Scientist: A phenylalanine in a loop, just ahead of a run of glycines, marks this site on the target, a macro domain-containing protein.

The target sequence is: MTIIAQMGDLTKIKCDAIVNPANSYGFMGGGVAGAIKRMGGTQIENEAIAKAPIPVGSAVFTTAGNLPCSYVIHAPTMEQPAMRIGIENVKIATLAALQLGVELKLSSIAIPGMGTGVGGVPVSEAAEAIVDIAKGFEKKIDKIILIDRNQEMVSYFKKFI

The starting design, a 78-residue minibinder, is: MDYDELLKTEEGIREAAKIIKKELKEKYGDKISDEIIDDAIDELERLLKVALKNGKNVREALESYLKMVDNEVGFLLQ

Backbone model:
Amino acid sequence: MTIIAQMGDLTKIKCDAIVNPANSYGFMGGGVAGAIKRMGGTQIENEAIAKAPIPVGSAVFTTAGNLPCSYVIHAPTMEQPAMRIGIENVKIATLAALQLGVELKLSSIAIPGMGTGVGGVPVSEAAEAIVDIAKGFEKKIDKIILIDRNQEMVSYFKKFI
Amino acid sequence: MDYDELLKTEEGIREAAKIIKKELKEKYGDKISDEIIDDAIDELERLLKVALKNGKNVREALESYLKMVDNEVGFLLQ
């Protein structure tokens, strides 16, 4: 049972589920969500929209289309796109995603940085929050992969693990 | 450009999105792919339609989104 941090592309990692730092509408137009849609296919977004509104603090899952995982877990950090947020939204989104992962009986889950782009949360604070929440699931999910293309984010993930 | 009259209807929002897409491709097309711009504009159009339906300030939603795009051009290459 491990938490690991690595550089990489969330959309290419082989695992049971990846986490989309979503918005409550299920729109996947930019950032990590946009990359997930482009690599996995528009059916992922259509499924998320069909399950919207997804409250901040809740999560839903969808199929993963062409991605090498079984599910996408959509955990909103914001109510709508292009919204600034606080660290609490990162915390409750991470918690909701991991709780749903337990409910789905996942063996592995990949979580990207959240809230740091358009959301405006400092990278170190987001990384600390994500790691702190993930530590609470070490006995419930065999492998939690913290993955990002941003080296600074990965460095802070490693620091706080 | 002043989008105020266009932002009053869903059809006008669709037209505004087409104009903005062209402007973003001209401004950022050498830095980010057309697909990334297309996805962002599709999201913007949906956001503005929801704001209109809910009686929210559609112009503020547009301005916030475009400000985010301008501030995160390099970040859109994810």
């Amino acid at each position: 049972m491990t938490i690991i941090a690595q550089m990489g592309d969330l959309t290419k990692i082989k695992c049971d589920a990846i986490v989309n730092p979503a918005n409550s509408y299920g729109f996947m137009g930019g950032g990590v969500a946009g990359a997930i849609k482009r690599m996995g296919g528009t059916q992922i977004e259509n499924e998320a929209i069909a399950k919207a509104p997804i409250p901040v603090g809740s999560a839903v899952f969808t199929t993963a289309g062409n991605l090498p995982c079984s599910y996408v877990i959509h955990a909103p950090t914001m109510e709508q796109p292009a919204m600034r947020i606080g660290i609490e939204n990162v915390k409750i989104a991470t918690l909701a995603a991991l709780q749903l992962g337990v409910e789905l009986k996942l063996s592995s889950i990949a979580i990207p940085g959240m809230g740091t782009g358009v959301g405006g949360v400092p990278v170190s604070e987001a990384a600390e929050a994500i790691v702190d929440i993930a530590k609470g699931f070490e006995k419930k999910i065999d492998k939690i992969i913290l993955i990002d293309r941003n080296q600074e984010m990965v460095s802070y993930f490693k620091k706080f693990i | 450009m002043d989008y105020d009259e266009l932002l009053k209807t869903e059809e006008g929002i669709r037209e505004a999105a087409k104009i903005i897409k062209k402007e973003l491709k001209e401004k950022y097309g050498d830095k980010i792919s057309d697909e990334i711009i297309d996805d962002a504009i599709d999201e913007l159009e949906r956001l503005l339609k929801v704001a209109l339906k809910n009686g929210k300030n559609v112009r503020e939603a547009l301005e916030s989104y475009l400000k985010m795009v301008d501030n995160e051009v390099g970040f859109l290459l994810q």

How do they meet?

Colleague: Every structure and every verdict on binding here comes from computation, with nothing measured. The binder's third helix lies across the target's Tyr25, Phe27 and Gly29, and reaches the helical residues Lys37, Arg38 and Glu45. Its fourth helix meets the target's Pro81, Ala82 and Val118, all in loops.

Scientist: The first step is Asp42Glu+Asn54Lys+Asn71Tyr. In the binder's third helix, Asp42 sits near the like-charged target Glu45, and Asn54 grazes target Tyr25. Asn71, in its fourth helix, has no lasting contact. What happens?

Colleague: Predicted affinity increases, and this becomes the running best. Glu42 forms a salt bridge with target Lys37, though Glu45 is still close. Lys54 brushes target Tyr25 and Glu79, Tyr71 rests against target Gly117, and binder Glu72 gains a hydrogen bond to the backbone of target Gly31. Longer side chains may bridge gaps, but no single edit can take the credit.

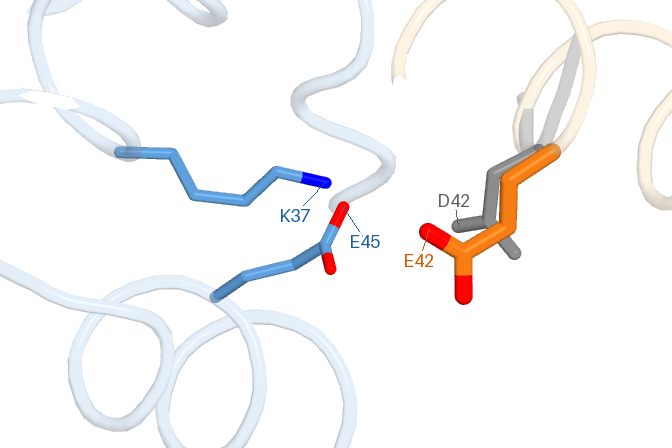
Asp42Glu is shown with the old side chain in gray, the new one in orange, and target Lys37 and Glu45 in blue. Here and below, any dashes link polar atoms that lie close in one sampled model; the description keeps to bonds found in a majority of the models.

Scientist: What about Glu42Tyr+Glu43His+Met68Trp? Glu42 has that salt bridge. Its neighbour Glu43 lies against target Phe27, Gly29 and Pro81, and hydrogen-bonds to the backbone of Met28 and Gly29. Met68, in the fourth helix, contacts target Ala82 and Val118.

Colleague: This is a far poorer predicted binder, so the running best stands. No reliable bound arrangement emerges. Replacing the acids probably costs their polar contacts, and the rings may crowd the interface, but the effects can't be separated.

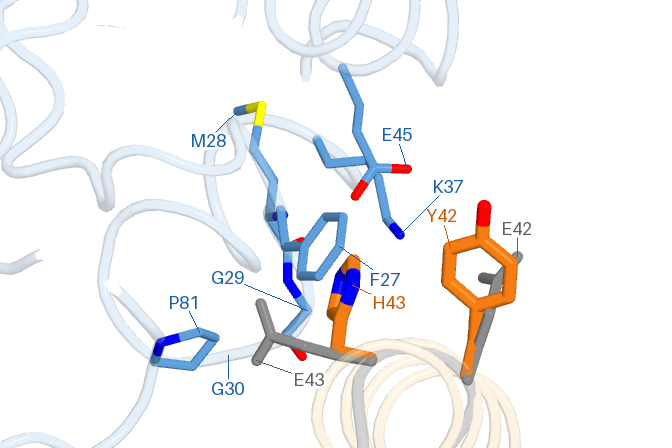
Glu43His and Glu42Tyr are laid onto the earlier design's pose, near target Phe27, Gly29, Lys37 and Glu45.

Scientist: Glu72Ile replaces the fourth-helix residue that hydrogen-bonds to the backbone of target Gly31. How does it fare?

Colleague: Predicted affinity decreases sharply, and the edit is dropped. The binder can't be placed with confidence. An isoleucine side chain cannot accept a hydrogen bond, which likely matters beside the exposed backbone of a glycine loop.

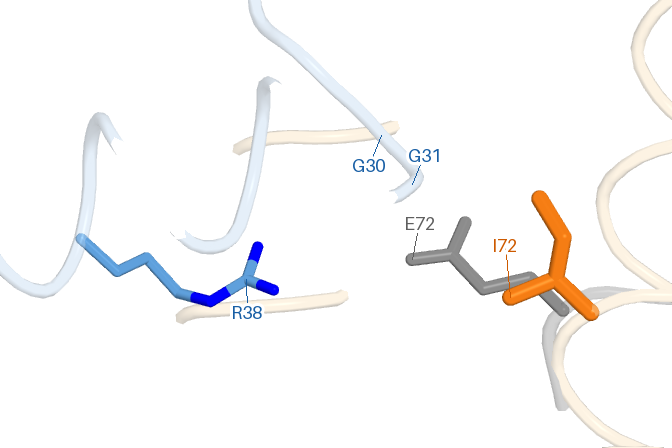
Glu72Ile is overlaid on the earlier pose, with target Gly30, Gly31 and Arg38.

Scientist: And Asp39Tyr? In the third helix, Asp39 sits against target Gly29 and forms salt bridges with Lys37 and Arg38.

Colleague: The result is a much poorer predicted binder, which isn't kept. With no dependable pose, I can only infer that a large ring fits badly where a short side chain sat, between the target's loop and helix.

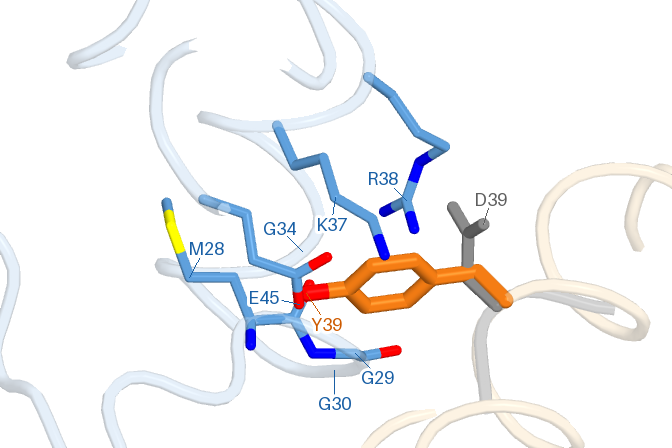
Asp39Tyr is superimposed on the earlier pose, among target Gly29, Gly34, Lys37 and Arg38.

Scientist: Phe75His changes a fourth-helix ring that leans on target Arg149 and Asn150. Does it matter?

Colleague: Predicted affinity is about the same, and the running best keeps Phe75. His75 contacts only target Asn150, while binder Tyr71 picks up target Val118. The phenyl ring's contact with Arg149 seems dispensable.

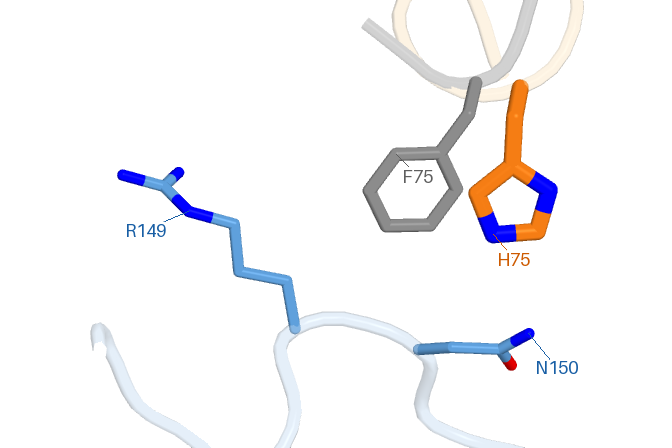
Phe75His appears beside target Arg149 and Asn150.

Scientist: Binder Leu47, in the third helix, presses against target Gln80. What does Leu47Phe do?

Colleague: It makes a poorer predicted binder, so leucine stays. Phe47 touches target Gln80 and Pro81, but the binder shifts on the target. The ring probably needs more room than the original arrangement offers.

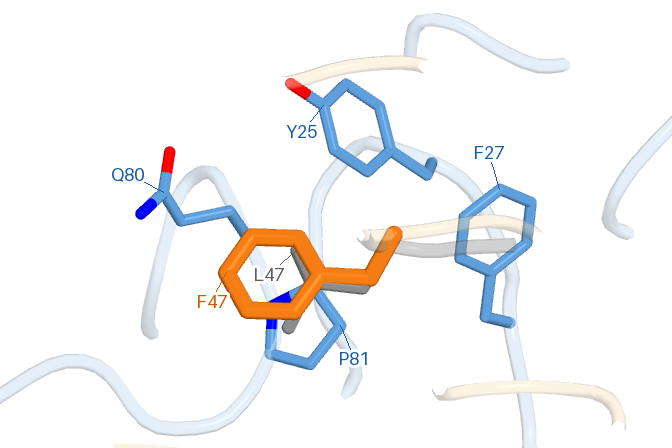
Leu47Phe is drawn with target Tyr25, Phe27, Gln80 and Pro81.

Scientist: Glu43Asp keeps the charge but shortens the side chain that bonds to the backbone of target Met28 and Gly29. What is predicted?

Colleague: A large decrease in predicted affinity, and Glu43 is retained. There is no trustworthy pose to inspect. Aspartate is one methylene shorter, so its carboxylate plausibly cannot reach the loop backbone. Charge alone appears insufficient here.

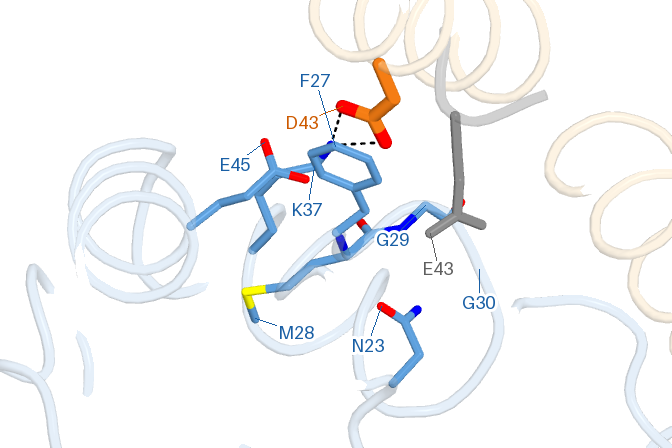
Glu43Asp is shown with target Phe27, Met28, Gly29 and Gly30.

Scientist: Take Val50Ile+Met68Glu+Phe75Glu. Val50, in the third helix, lies on target Tyr25 and Phe27. Met68 meets target Ala82 and Val118, and Phe75 meets target Arg149 and Asn150.

Colleague: Together they leave predicted affinity roughly level, and this set isn't carried forward. Ile50 and Glu68 keep their predecessors' partners, while Glu75 only skims target Asn150. Binder Leu47 trades target Gln80 for Tyr25, Phe27 and Pro81. The edits could each be neutral, or gains and losses could cancel.

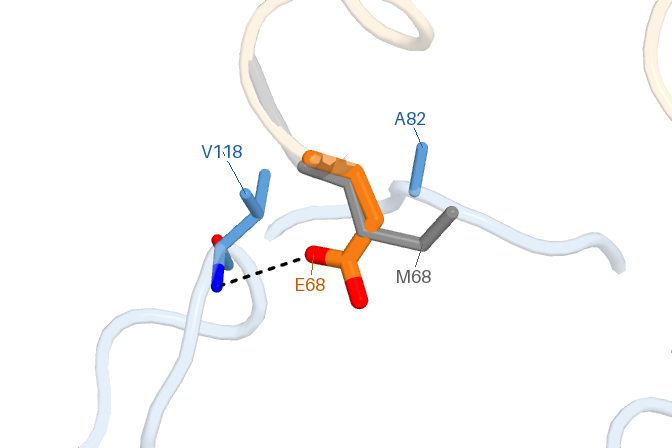
Met68Glu is pictured with target Ala82 and Val118.

Scientist: Phe75Tyr adds a hydroxyl to the ring beside target Arg149 and Asn150. How does that compare?

Colleague: Predicted affinity decreases, leaving the running best as it is. Tyr75 makes only glancing contact with both residues. The hydroxyl may keep the ring from settling, though looser contact alone doesn't explain the loss.

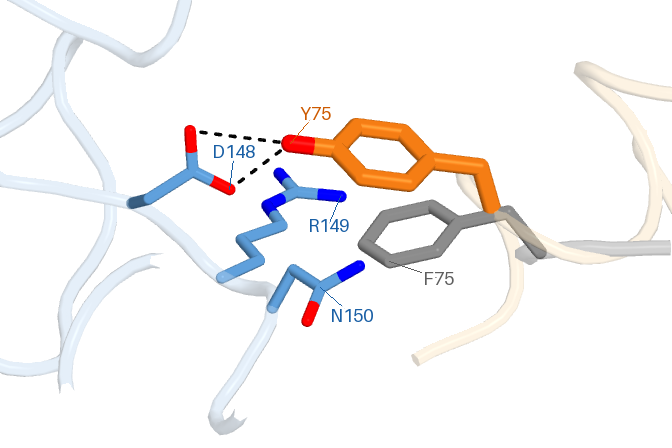
Phe75Tyr is seen near target Asp148, Arg149 and Asn150.

Scientist: Binder Ala51, in the third helix, has no consistent contact with the target. What comes of Ala51Asn?

Colleague: A far better predicted binder, and the new running best. Asn51 hydrogen-bonds to target Gln80. An amide can both donate and accept hydrogen bonds, so it likely gives that loop glutamine a partner that alanine's methyl could not.

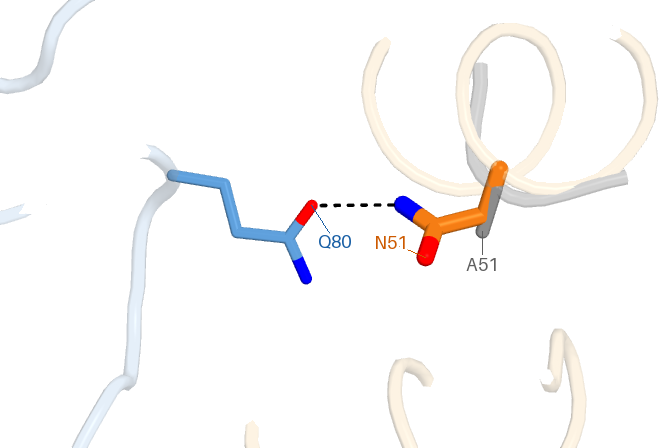
Ala51Asn is shown beside target Gln80.

Scientist: With Asn51 in place, binder Leu47 still rests on target Gln80. How does Leu47Phe do in this setting?

Colleague: Predicted affinity decreases steeply, and leucine again stays. This time no convincing pose is found. Both results suggest that the ring is too bulky, and here it might also disturb binder Asn51, one helical turn away.

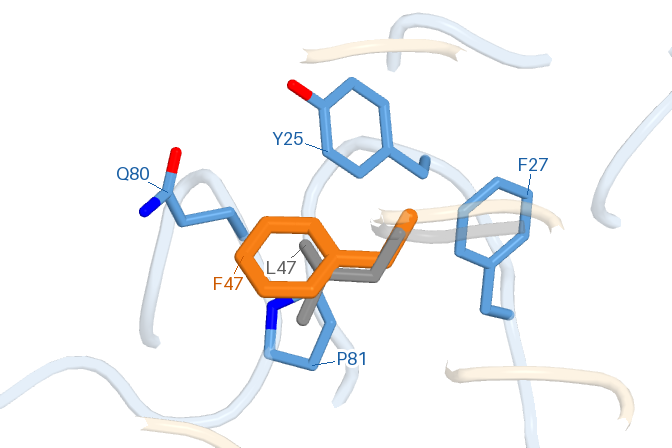
Leu47Phe appears with target Tyr25, Phe27, Gln80 and Pro81.

Scientist: What about Phe75Glu on its own, removing the ring that contacts target Arg149 and Asn150?

Colleague: Predicted affinity increases, so Glu75 joins the running best. It merely brushes target Asn150, and the contacts don't explain the gain. An acid may suit the neighbourhood of the positive Arg149, but no salt bridge appears.

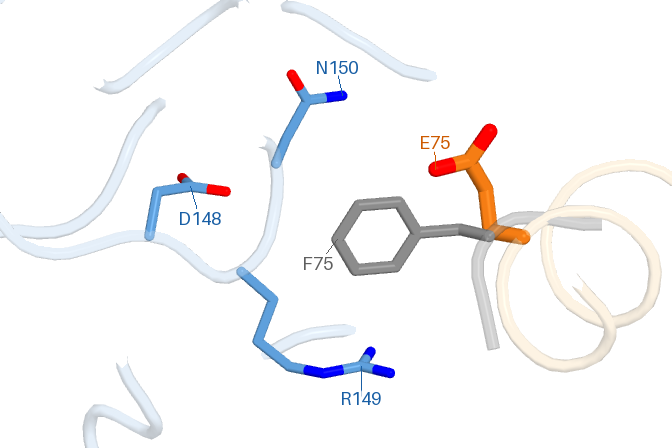
Phe75Glu is drawn near target Asp148, Arg149 and Asn150.

Scientist: Binder Glu72 now lies against target Gly30 and bonds to the backbone of Gly31. What follows from Glu72Leu?

Colleague: That variant is a poorer predicted binder and is set aside. Leu72 touches both glycines, but the hydrogen bond is gone. Taken with isoleucine, this suggests that nonpolar contact can't replace a bond to that backbone.

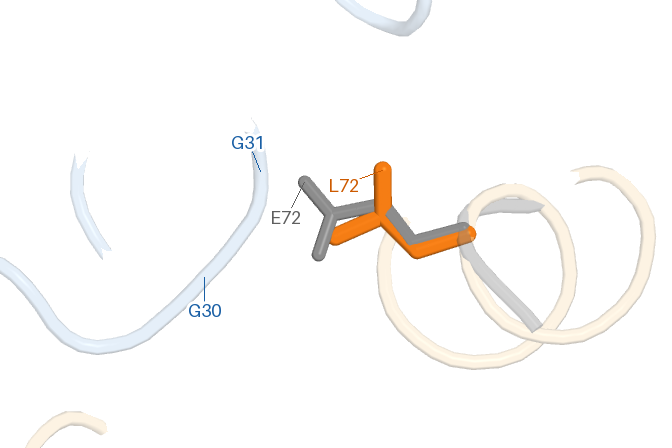
Glu72Leu is pictured beside target Gly30 and Gly31.

Scientist: Asp39Asn keeps the size but removes the charge. Asp39 touches target Gly29 and Lys37, with salt bridges to Lys37 and Arg38. What is the effect?

Colleague: Predicted affinity hardly moves, and Asp39 remains in the running best. Asn39 has only light contact with those residues and no salt bridges. Those bridges may bring little net benefit, perhaps because charged groups give up favourable contact with water to form them.

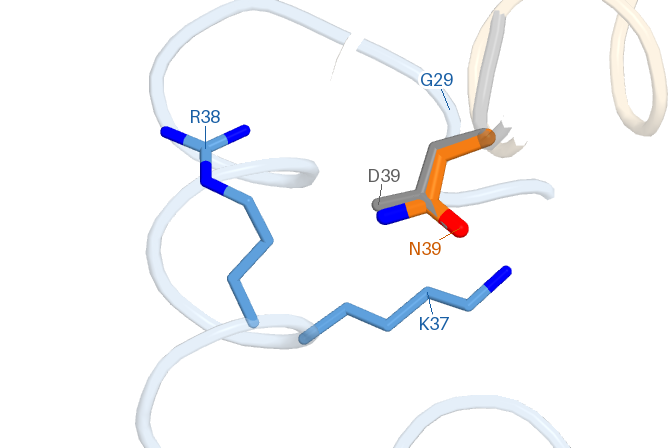
Asp39Asn is shown among target Gly29, Lys37 and Arg38.

Scientist: Asn51Gln lengthens the amide side chain that hydrogen-bonds to target Gln80. How does this step go?

Colleague: It gives a poorer predicted binder, so Asn51 stays. Gln51 still bonds to Gln80, but Lys56, in a binder loop, loses its salt bridge with target Glu79. The longer side chain may hold its bond at a spacing that suits nearby contacts less well.

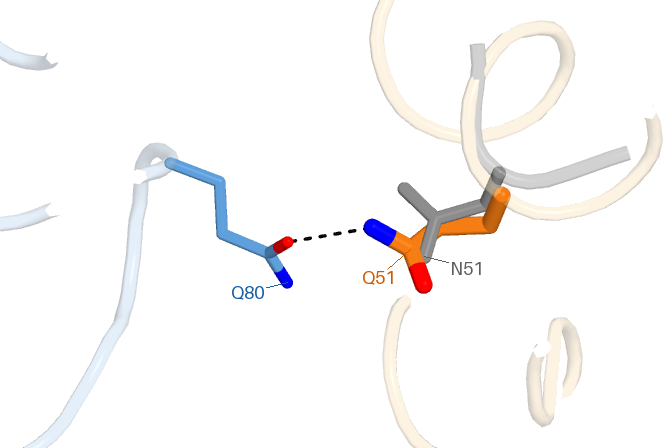
Asn51Gln is seen with target Gln80.

Scientist: Binder Ala40, in the third helix, just grazes target Gly29. What happens with Ala40Phe?

Colleague: This is a better predicted binder and becomes the running best. Phe40 lies against target Gly30, and binder Glu43 gains a hydrogen bond to that glycine's backbone. Glycine leaves the backbone open to a flat ring, which may also help seat the loop against Glu43.

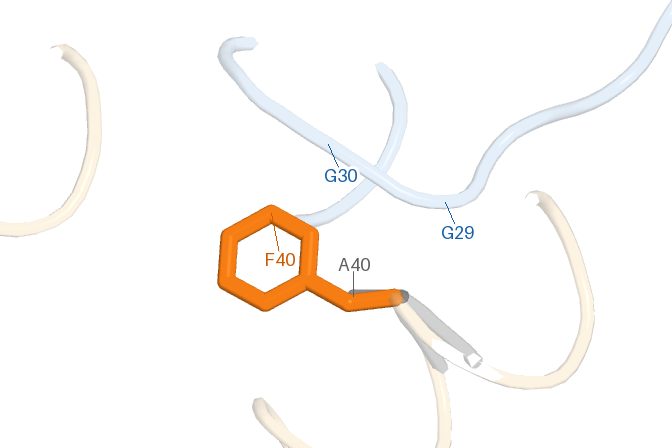
Ala40Phe appears next to target Gly29 and Gly30.

Scientist: Asp39Glu keeps the charge and adds length. Asp39 currently contacts target Gly29 and Arg38, and pairs with the charges of Lys37 and Arg38. And the prediction?

Colleague: Predicted affinity decreases greatly, and the edit is discarded. Glu39 touches target Lys37 and Arg38, but leaves Gly29 and keeps only the Arg38 salt bridge. Binder Glu43 loses its bond to target Gly30, although binder Tyr65 gains contact with target Ala82. With asparagine tolerated and tyrosine not, shortness seems to matter more than charge.

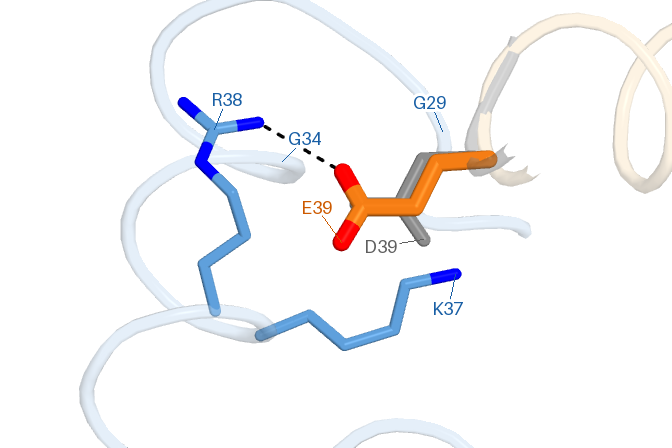
Asp39Glu is drawn with target Gly29, Gly34, Lys37 and Arg38.

Scientist: Ala61Glu changes a fourth-helix residue in faint contact with target Gln80. What does it bring?

Colleague: No appreciable change in predicted affinity, so Ala61 stays. Glu61 hydrogen-bonds to Gln80, but binder Glu43 loses its bond to target Gly30. Binder Val50 and Lys54 also lose their packing against target Phe27 and Tyr25, respectively. The losses plausibly offset the new bond.

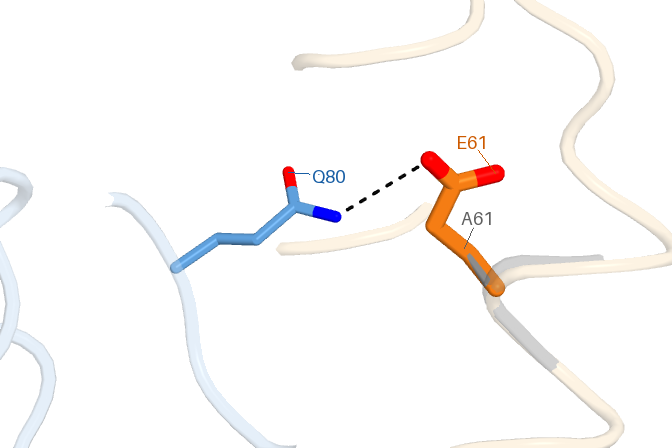
Ala61Glu is shown next to target Gln80.

Scientist: Which design is best overall?

Colleague: The one carrying Ala40Phe+Asp42Glu+Ala51Asn+Asn54Lys+Asn71Tyr+Phe75Glu. It is a far better predicted binder than the start, and its interface is modelled with confidence.

Its sequence is: MDYDELLKTEEGIREAAKIIKKELKEKYGDKISDEIIDDFIEELERLLKVNLKKGKNVREALESYLKMVDYEVGELLQ

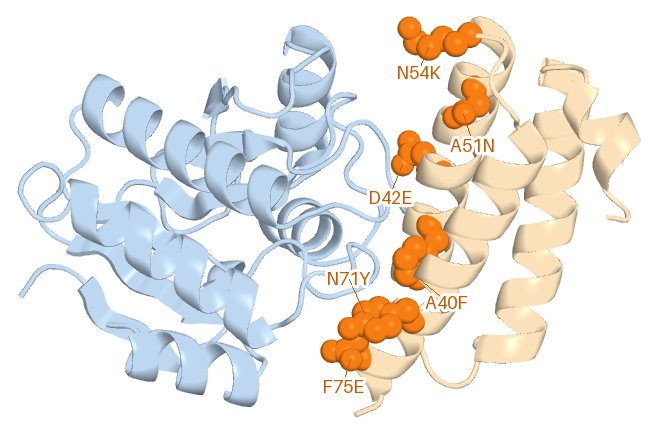
The whole final complex is shown with the target in pale blue, the binder in pale orange, and side chains that differ from the start as orange spheres.

Scientist: So what does this target want from a binder?

Colleague: The predictions favour glutamates at binder positions 43 and 72, reaching the backbone of the target's glycine loop, with phenylalanine at 40 lying against it. They favour a short aspartate or asparagine at 39, beside target Lys37 and Arg38. Facing target Gln80, they prefer leucine at 47 and asparagine at 51. Glutamate is preferred at 75, despite making little contact.

Binder Arg46 and Val50 cover target Phe27, and binder Tyr65 and Met68 meet target Pro81 and Ala82, though none is varied alone. The binder's Glu42, Lys54 and Tyr71 are supported only as a group.

The predictions argue against the nonpolar leucine and isoleucine at 72, tyrosine at 39 or 75, and phenylalanine at 47. They also warn against assuming that similar chemistry is enough: a single methylene removed at 43, or added at 39 or 51, decreases predicted affinity.